# Tuning a nanobody against a phage tail tip protein

A phenylalanine in a loop at the very end of the chain is the landmark of this site. Beside it run strands that mix hydrophobic side chains with polar and charged ones. The target is the phage tail tip protein J-related protein from Pasteurella multocida, possibly a single domain of it, and the binder is a nanobody.

Target: MFEPLDTTTATAGLEKVRQVNVQADGDGIALSFETMTKHSAMVKYQIKLYKAGTFYKIYDDLTSPNYKFTGLPDGEYTAEIRAKNEQGQLSEAVTKSFNISFA

Starting nanobody: EVQLVESGGGLVQAGESLRLSCAASGSLSRIFSMGWYRQPPGKQREGVAAIYSNGYTRYAESVKGRFAISKANAKNTVYLQMNSLRPEDTAVYYCKVADDNGFYWGQGTQVTVSS

All structures here are computer models, and each effect on binding is predicted from them, not measured. Residues are numbered sequentially along each chain, without an antibody numbering scheme.

At the start, the nanobody's CDR1 lies against the target's strands, CDR2 reaches the landmark F102, and CDR3 meets target E76 and the stretch from K96 to N99. Each variant makes its swaps in the nanobody and is compared with the current lead, initially the starting design.

## 1. Positions 32 and 52

Swapping F to L at position 32 and Y to F at position 52 sharply reduces predicted binding. In the lead, CDR1's F32 rests on a largely hydrophobic patch formed by target V22, Q23, I29, F98 and N99. CDR2's Y52 packs against target A24 and hydrogen bonds to the backbone of S101. Leucine offers less surface, and phenylalanine lacks the hydroxyl. Either could matter, but the variant has no reliable pose to inspect.

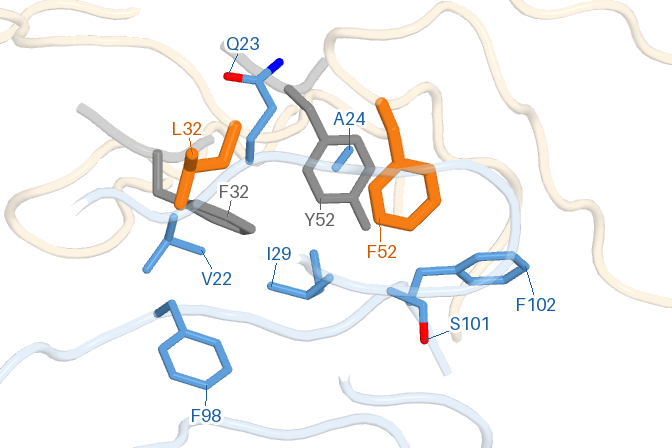
F to L at position 32 and Y to F at position 52 near target V22, A24, F98 and S101, with old side chains gray, new ones orange and target residues blue. In every panel, a dashed line is a polar contact in that particular model; a bond that most other predictions lack is treated as absent in the text.

## 2. Positions 28 and 32

With L to I at position 28 and F to Y at position 32, the modelled interface deteriorates badly, leaving the nanobody's placement uncertain. Its L28 makes no lasting target contact, so suspicion falls on position 32, where a hydroxyl may be hard to accommodate near target V22 and I29. An indirect effect of I28 on CDR1 remains possible.

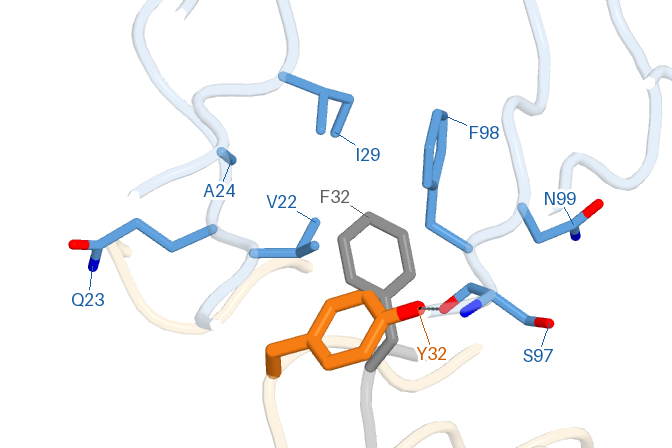
F to Y at position 32, beside target V22, I29 and F98.

## 3. Positions 102 and 103

In CDR3, G to L at position 102 and F to H at position 103 leave predicted binding greatly reduced, with no dependable pose. The lead's G102 only grazes target S97, while its F103 spreads across target E76, Y77, S97, F98 and N99. The smaller, more polar histidine may cover that surface poorly, and replacing glycine may strain the loop.

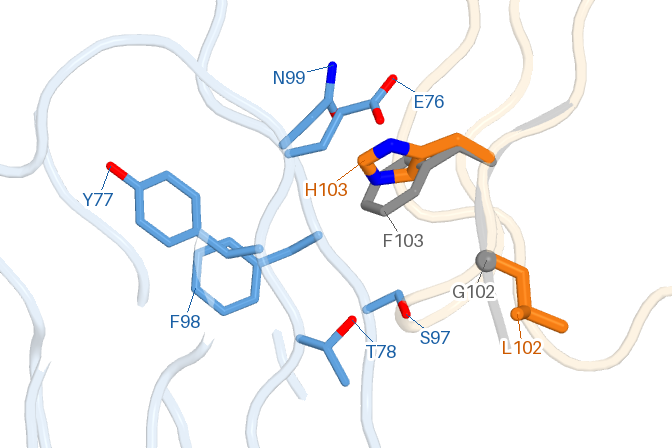
G to L at position 102 and F to H at position 103, overlaid on the lead's pose near target E76, Y77 and S97.

## 4. Positions 99 and 100

This variant carries D to T at both positions 99 and 100, and the modelled interface deteriorates severely. The nanobody's D99 hardly meets target S97, but its D100 forms a salt bridge with target K96 and hydrogen bonds to S97 through its backbone. Neutral threonine cannot pair charges with lysine, a plausible reason why no convincing pose emerges.

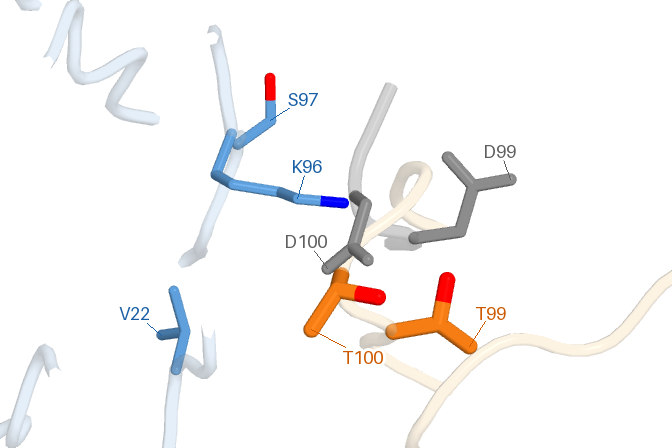
D to T at positions 99 and 100, with target V22, K96 and S97.

## 5. Positions 32 and 33

After F to E at position 32 and S to N at position 33, predicted binding is much reduced and the pose is unresolved. Glutamate would bring a charge to the target's hydrophobic patch, where shedding its water is costly. Asparagine may also be too long to reproduce the hydrogen bond from the nanobody's S33 to target N99.

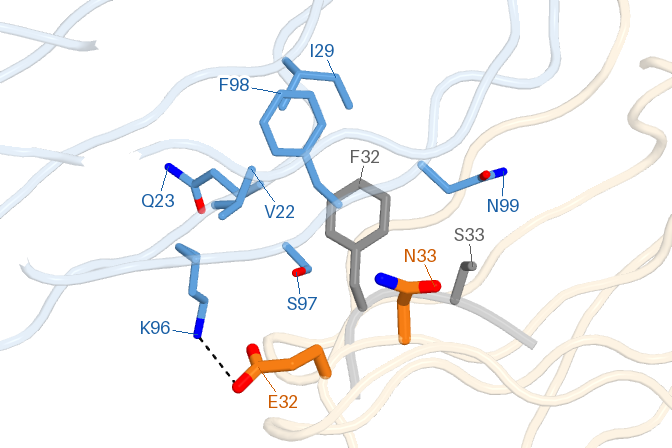
F to E at position 32 and S to N at position 33, near target V22, F98 and N99.

## 6. Positions 30 and 56

Pairing R to A at position 30 with Y to I at position 56 reduces predicted binding. CDR1's R30 hydrogen bonds to target N21 and the backbone of V22, whereas A30 keeps no stable contact. In CDR2, Y56 lies against target G26, and I56 leans on A24 instead. The lost hydrogen bonds are the likelier cost, since position 56 exchanges one packing partner for another.

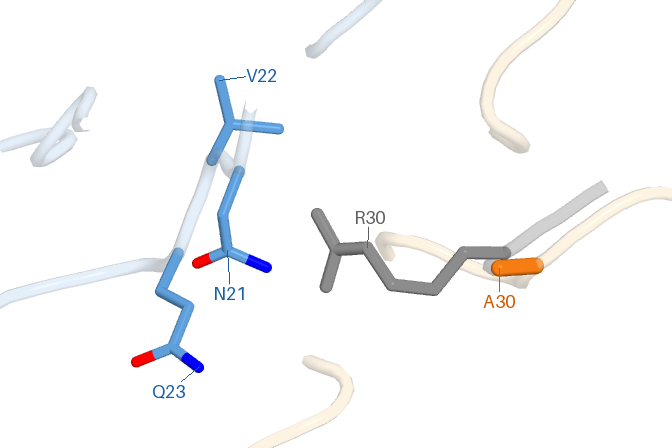
R to A at position 30, facing target N21, V22 and Q23.

## 7. Positions 30 and 54

The swaps are R to H at position 30 and N to Y at position 54, and the modelled interface deteriorates markedly, with no trustworthy pose. Histidine lacks arginine's reach toward target N21 and V22. The nanobody's N54 hydrogen bonds to the backbone of target A24, which bulky tyrosine is unlikely to do from the same spot. Both swaps may therefore loosen the hold on this strand.

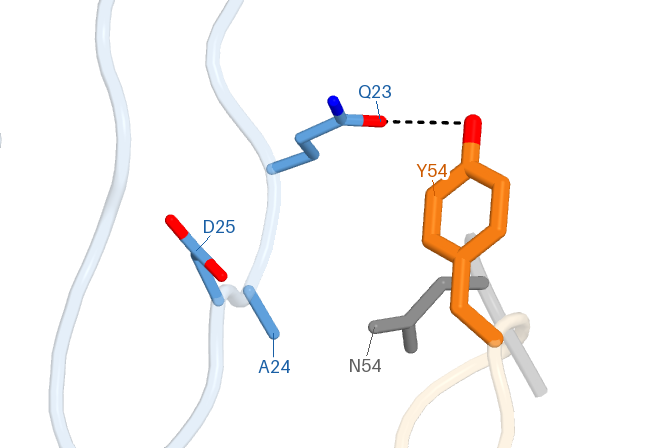
N to Y at position 54, next to target Q23, A24 and D25.

## 8. Positions 32 and 102

Combining F to L at position 32 with G to H at position 102 heavily reduces predicted binding. Again the model cannot settle on a pose. Here leucine appears with the nanobody's Y52 intact, strengthening the suspicion that the patch around target F98 prefers a flat ring. However, H102 could also disturb CDR3 near target S97.

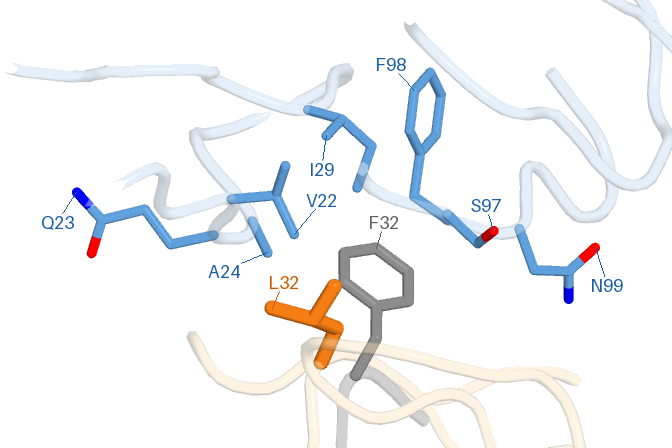
F to L at position 32, among target V22, I29 and F98.

## 9. Positions 32 and 100

With F to T at position 32 and D to V at position 100, the modelled interface deteriorates drastically and has no clear geometry. Threonine is probably too small to span the target's hydrophobic patch, while valine has no charge to offer target K96. Either loss could account for the result.

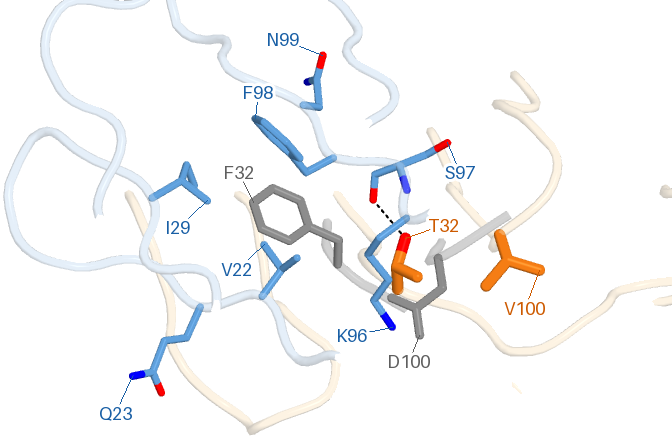
F to T at position 32 and D to V at position 100, with target V22, K96 and F98.

## 10. Positions 30 and 32

When R to S at position 30 accompanies F to Y at position 32, predicted binding is strongly reduced. Both of the lead's residues touch target V22, by hydrogen bonding and packing respectively. Serine is much shorter than arginine, and tyrosine again adds a polar tip. Without a credible pose, their effects cannot be separated.

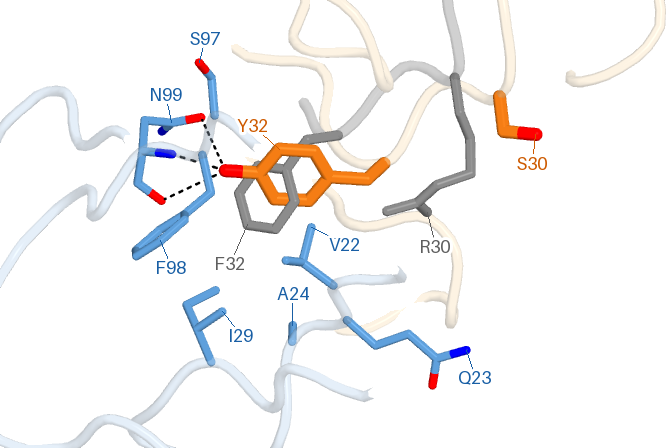
R to S at position 30 and F to Y at position 32, near target V22, Q23 and I29.

## 11. Positions 32 and 103

Swapping F to T at position 32 and F to L at position 103 makes the modelled interface deteriorate steeply. The lead's rings at these positions both lie against target F98 and N99. Shrinking them together probably leaves this strand poorly covered, though the pose is too uncertain to show it.

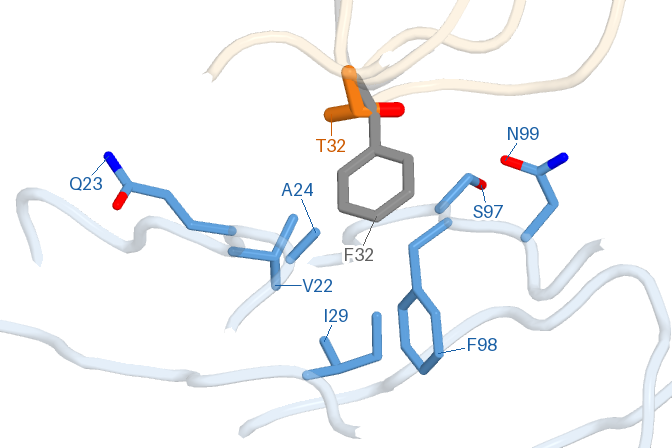
F to T at position 32, superimposed on the lead's pose beside target V22, F98 and N99.

## 12. Positions 96 and 103

For K to H at position 96 with F to T at position 103, predicted binding is reduced by a wide margin, and no firm pose is found. The nanobody's own K96, in CDR3, forms a salt bridge with target E76, which its F103 also touches. Histidine is shorter and mostly neutral, and threonine is small, so both the charge pair and the nearby packing may be lost.

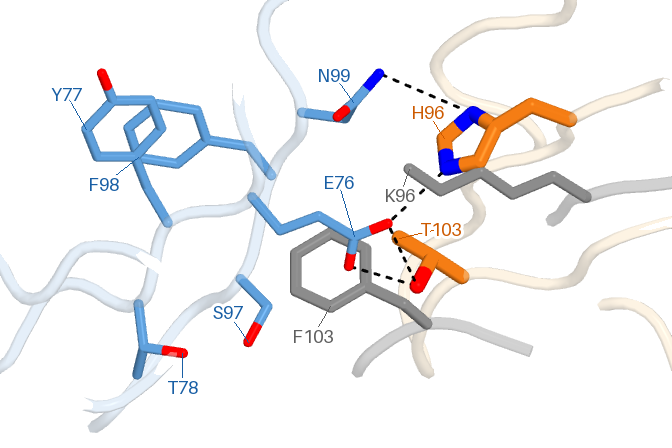
K to H at position 96 and F to T at position 103, near target E76, Y77 and S97.

## 13. Positions 52 and 99

This variant has Y to S at position 52 and D to S at position 99, and its modelled interface deteriorates greatly, leaving the pose in doubt. Serine keeps a hydroxyl but lacks the ring that rests on target A24 and holds that group out toward S101. The nanobody's D99 makes little contact, although it may help shape CDR3.

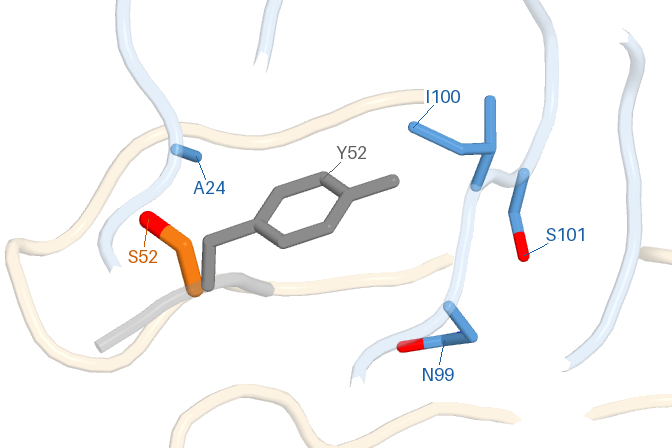
Y to S at position 52, placed on the lead's pose near target A24, I100 and S101.

## 14. Positions 59 and 98

With Y to W at position 59 and A to V at position 98, the modelled interface improves. In CDR2, W59 only brushes target F102, as tyrosine did. In CDR3, A98 scarcely reaches target N99, while V98 packs against S97, F98 and N99. The nanobody's F103 meanwhile gives up target F98 and N99. Valine's extra methyl groups plausibly fill a gap, though neither swap is tested alone. Both carry forward, and this variant becomes the current lead.

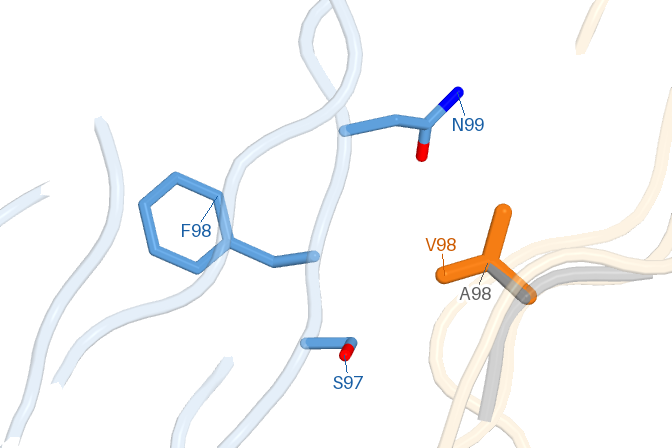
A to V at position 98, against target S97, F98 and N99.

## 15. Positions 33 and 58

Adding S to W at position 33 and R to L at position 58 reduces predicted binding dramatically, with no well-defined pose. Tryptophan probably crowds the spot where the nanobody's S33 meets target N99. CDR2's R58 packs against target F102 and hydrogen bonds to its backbone, whereas leucine offers less reach and no positive charge. The current lead stands.

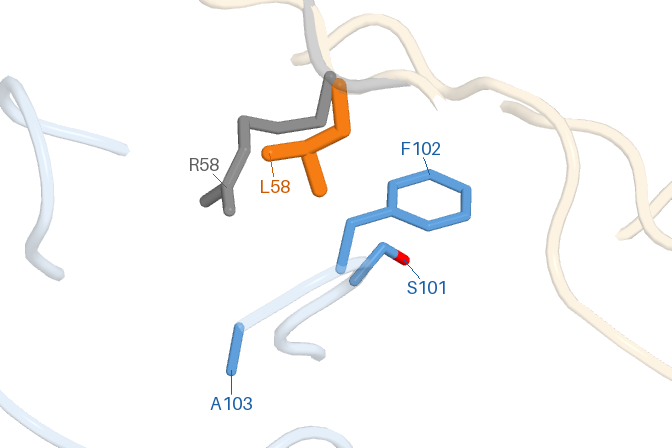
R to L at position 58, laid over the lead's pose by target S101, F102 and A103.

## 16. Positions 100 and 102

After D to T at position 100 and G to A at position 102, predicted binding is far lower. The nanobody's T100 keeps a backbone hydrogen bond with target S97 and touches V22, but loses the salt bridge and packing with target K96. Its A102, like glycine, only skims S97. Elsewhere, its F32 gains target A24 and the backbone of its N101 bonds to S97. These additions apparently cannot compensate for the missing charge pair, though replacing glycine may have its own cost.

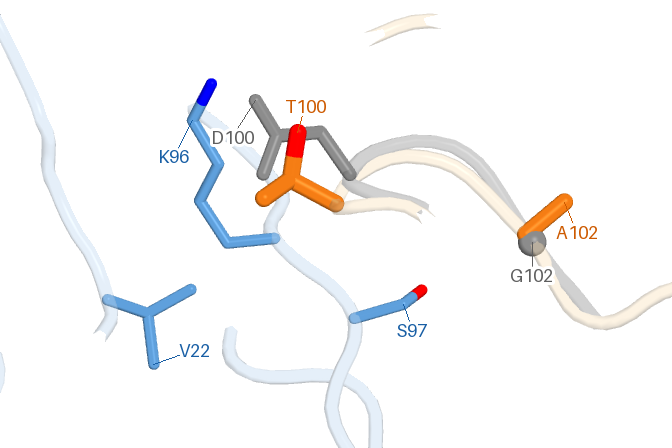
D to T at position 100 and G to A at position 102, with target V22, K96 and S97.

## 17. Positions 50 and 103

Swapping A to V at position 50 and F to W at position 103 improves predicted binding. In the current lead, CDR2's A50 is barely in touch with target F102, but V50 packs against both S101 and F102. The nanobody's W103 keeps target E76 and S97 and drops Y77, so its contacts alone show no advantage. Fuller packing against the landmark ring is a reasonable explanation, although tryptophan's broader face may contribute. Both swaps join the current lead.

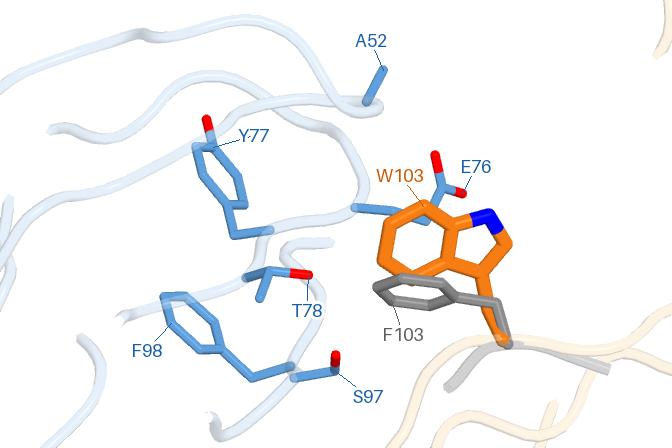
F to W at position 103, near target A52, E76 and S97.

## 18. Positions 56 and 58

With Y to L at position 56 and R to K at position 58, the modelled interface improves. The lead's Y56 by now only grazes target G26, and L56 lightly touches A24 and G26. Its K58 still packs on target F102 but lacks arginine's hydrogen bond to that backbone, and its V98 loses target S97. These contacts do not explain the gain. Both swaps are kept.

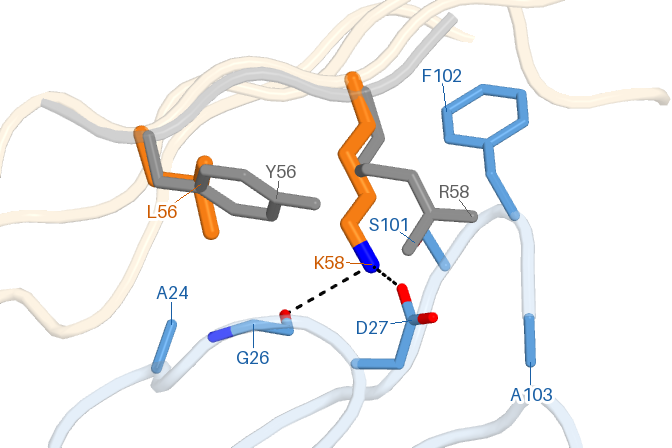
Y to L at position 56 and R to K at position 58, near target A24, G26 and F102.

## What this target wants from a binder

Variant 18 is the best design overall, with a confidently modelled interface and predicted binding greatly improved over the start. It carries V50, L56, K58, W59, V98 and W103.

Final nanobody: EVQLVESGGGLVQAGESLRLSCAASGSLSRIFSMGWYRQPPGKQREGVAVIYSNGLTKWAESVKGRFAISKANAKNTVYLQMNSLRPEDTAVYYCKVVDDNGWYWGQGTQVTVSS

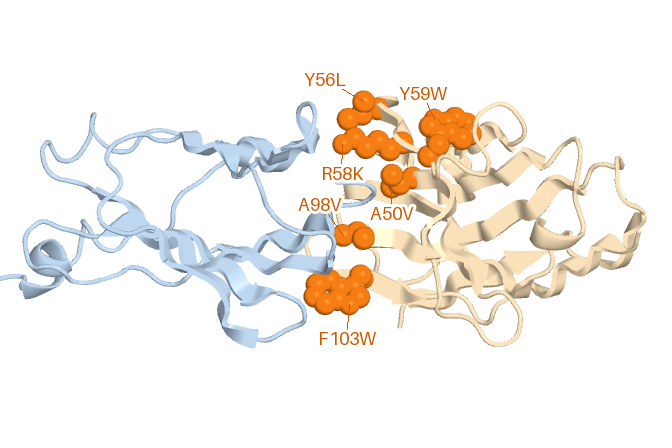
The whole final complex, with the target pale blue, the nanobody pale orange and side chains that differ from the start as orange spheres.

Because swaps always come in pairs, preferences at single positions are inferences. The predictions favor keeping phenylalanine at nanobody position 32, on the patch around target V22, I29 and F98. Every variant with a smaller, charged or hydroxyl-bearing replacement fares much worse. They also favor opposite charges, with nanobody D100 facing target K96 and nanobody K96 facing target E76.

Around these, the modelled interface retains hydrogen bonds from nanobody R30 to target N21 and V22, from S33 to N99, from N54 to A24, and from Y52 and framework Y37 to S101.

The predicted gains accompany modest hydrophobic growth, with nanobody V98 against target F98 and N99, and V50 against target S101 and F102. The landmark ring also meets nanobody A60 and K58, and a long, positive side chain seems to suit position 58. Position 103 appears to want a large aromatic, with tryptophan finally resting on target A52, E76 and S97.

The predictions argue against shrinking the aromatic side chains at nanobody positions 32, 52 and 103, neutralizing either salt bridge, shortening R30, or adding bulk at S33, N54 or G102. They favor preserving the established contacts and filling the small gaps beside them.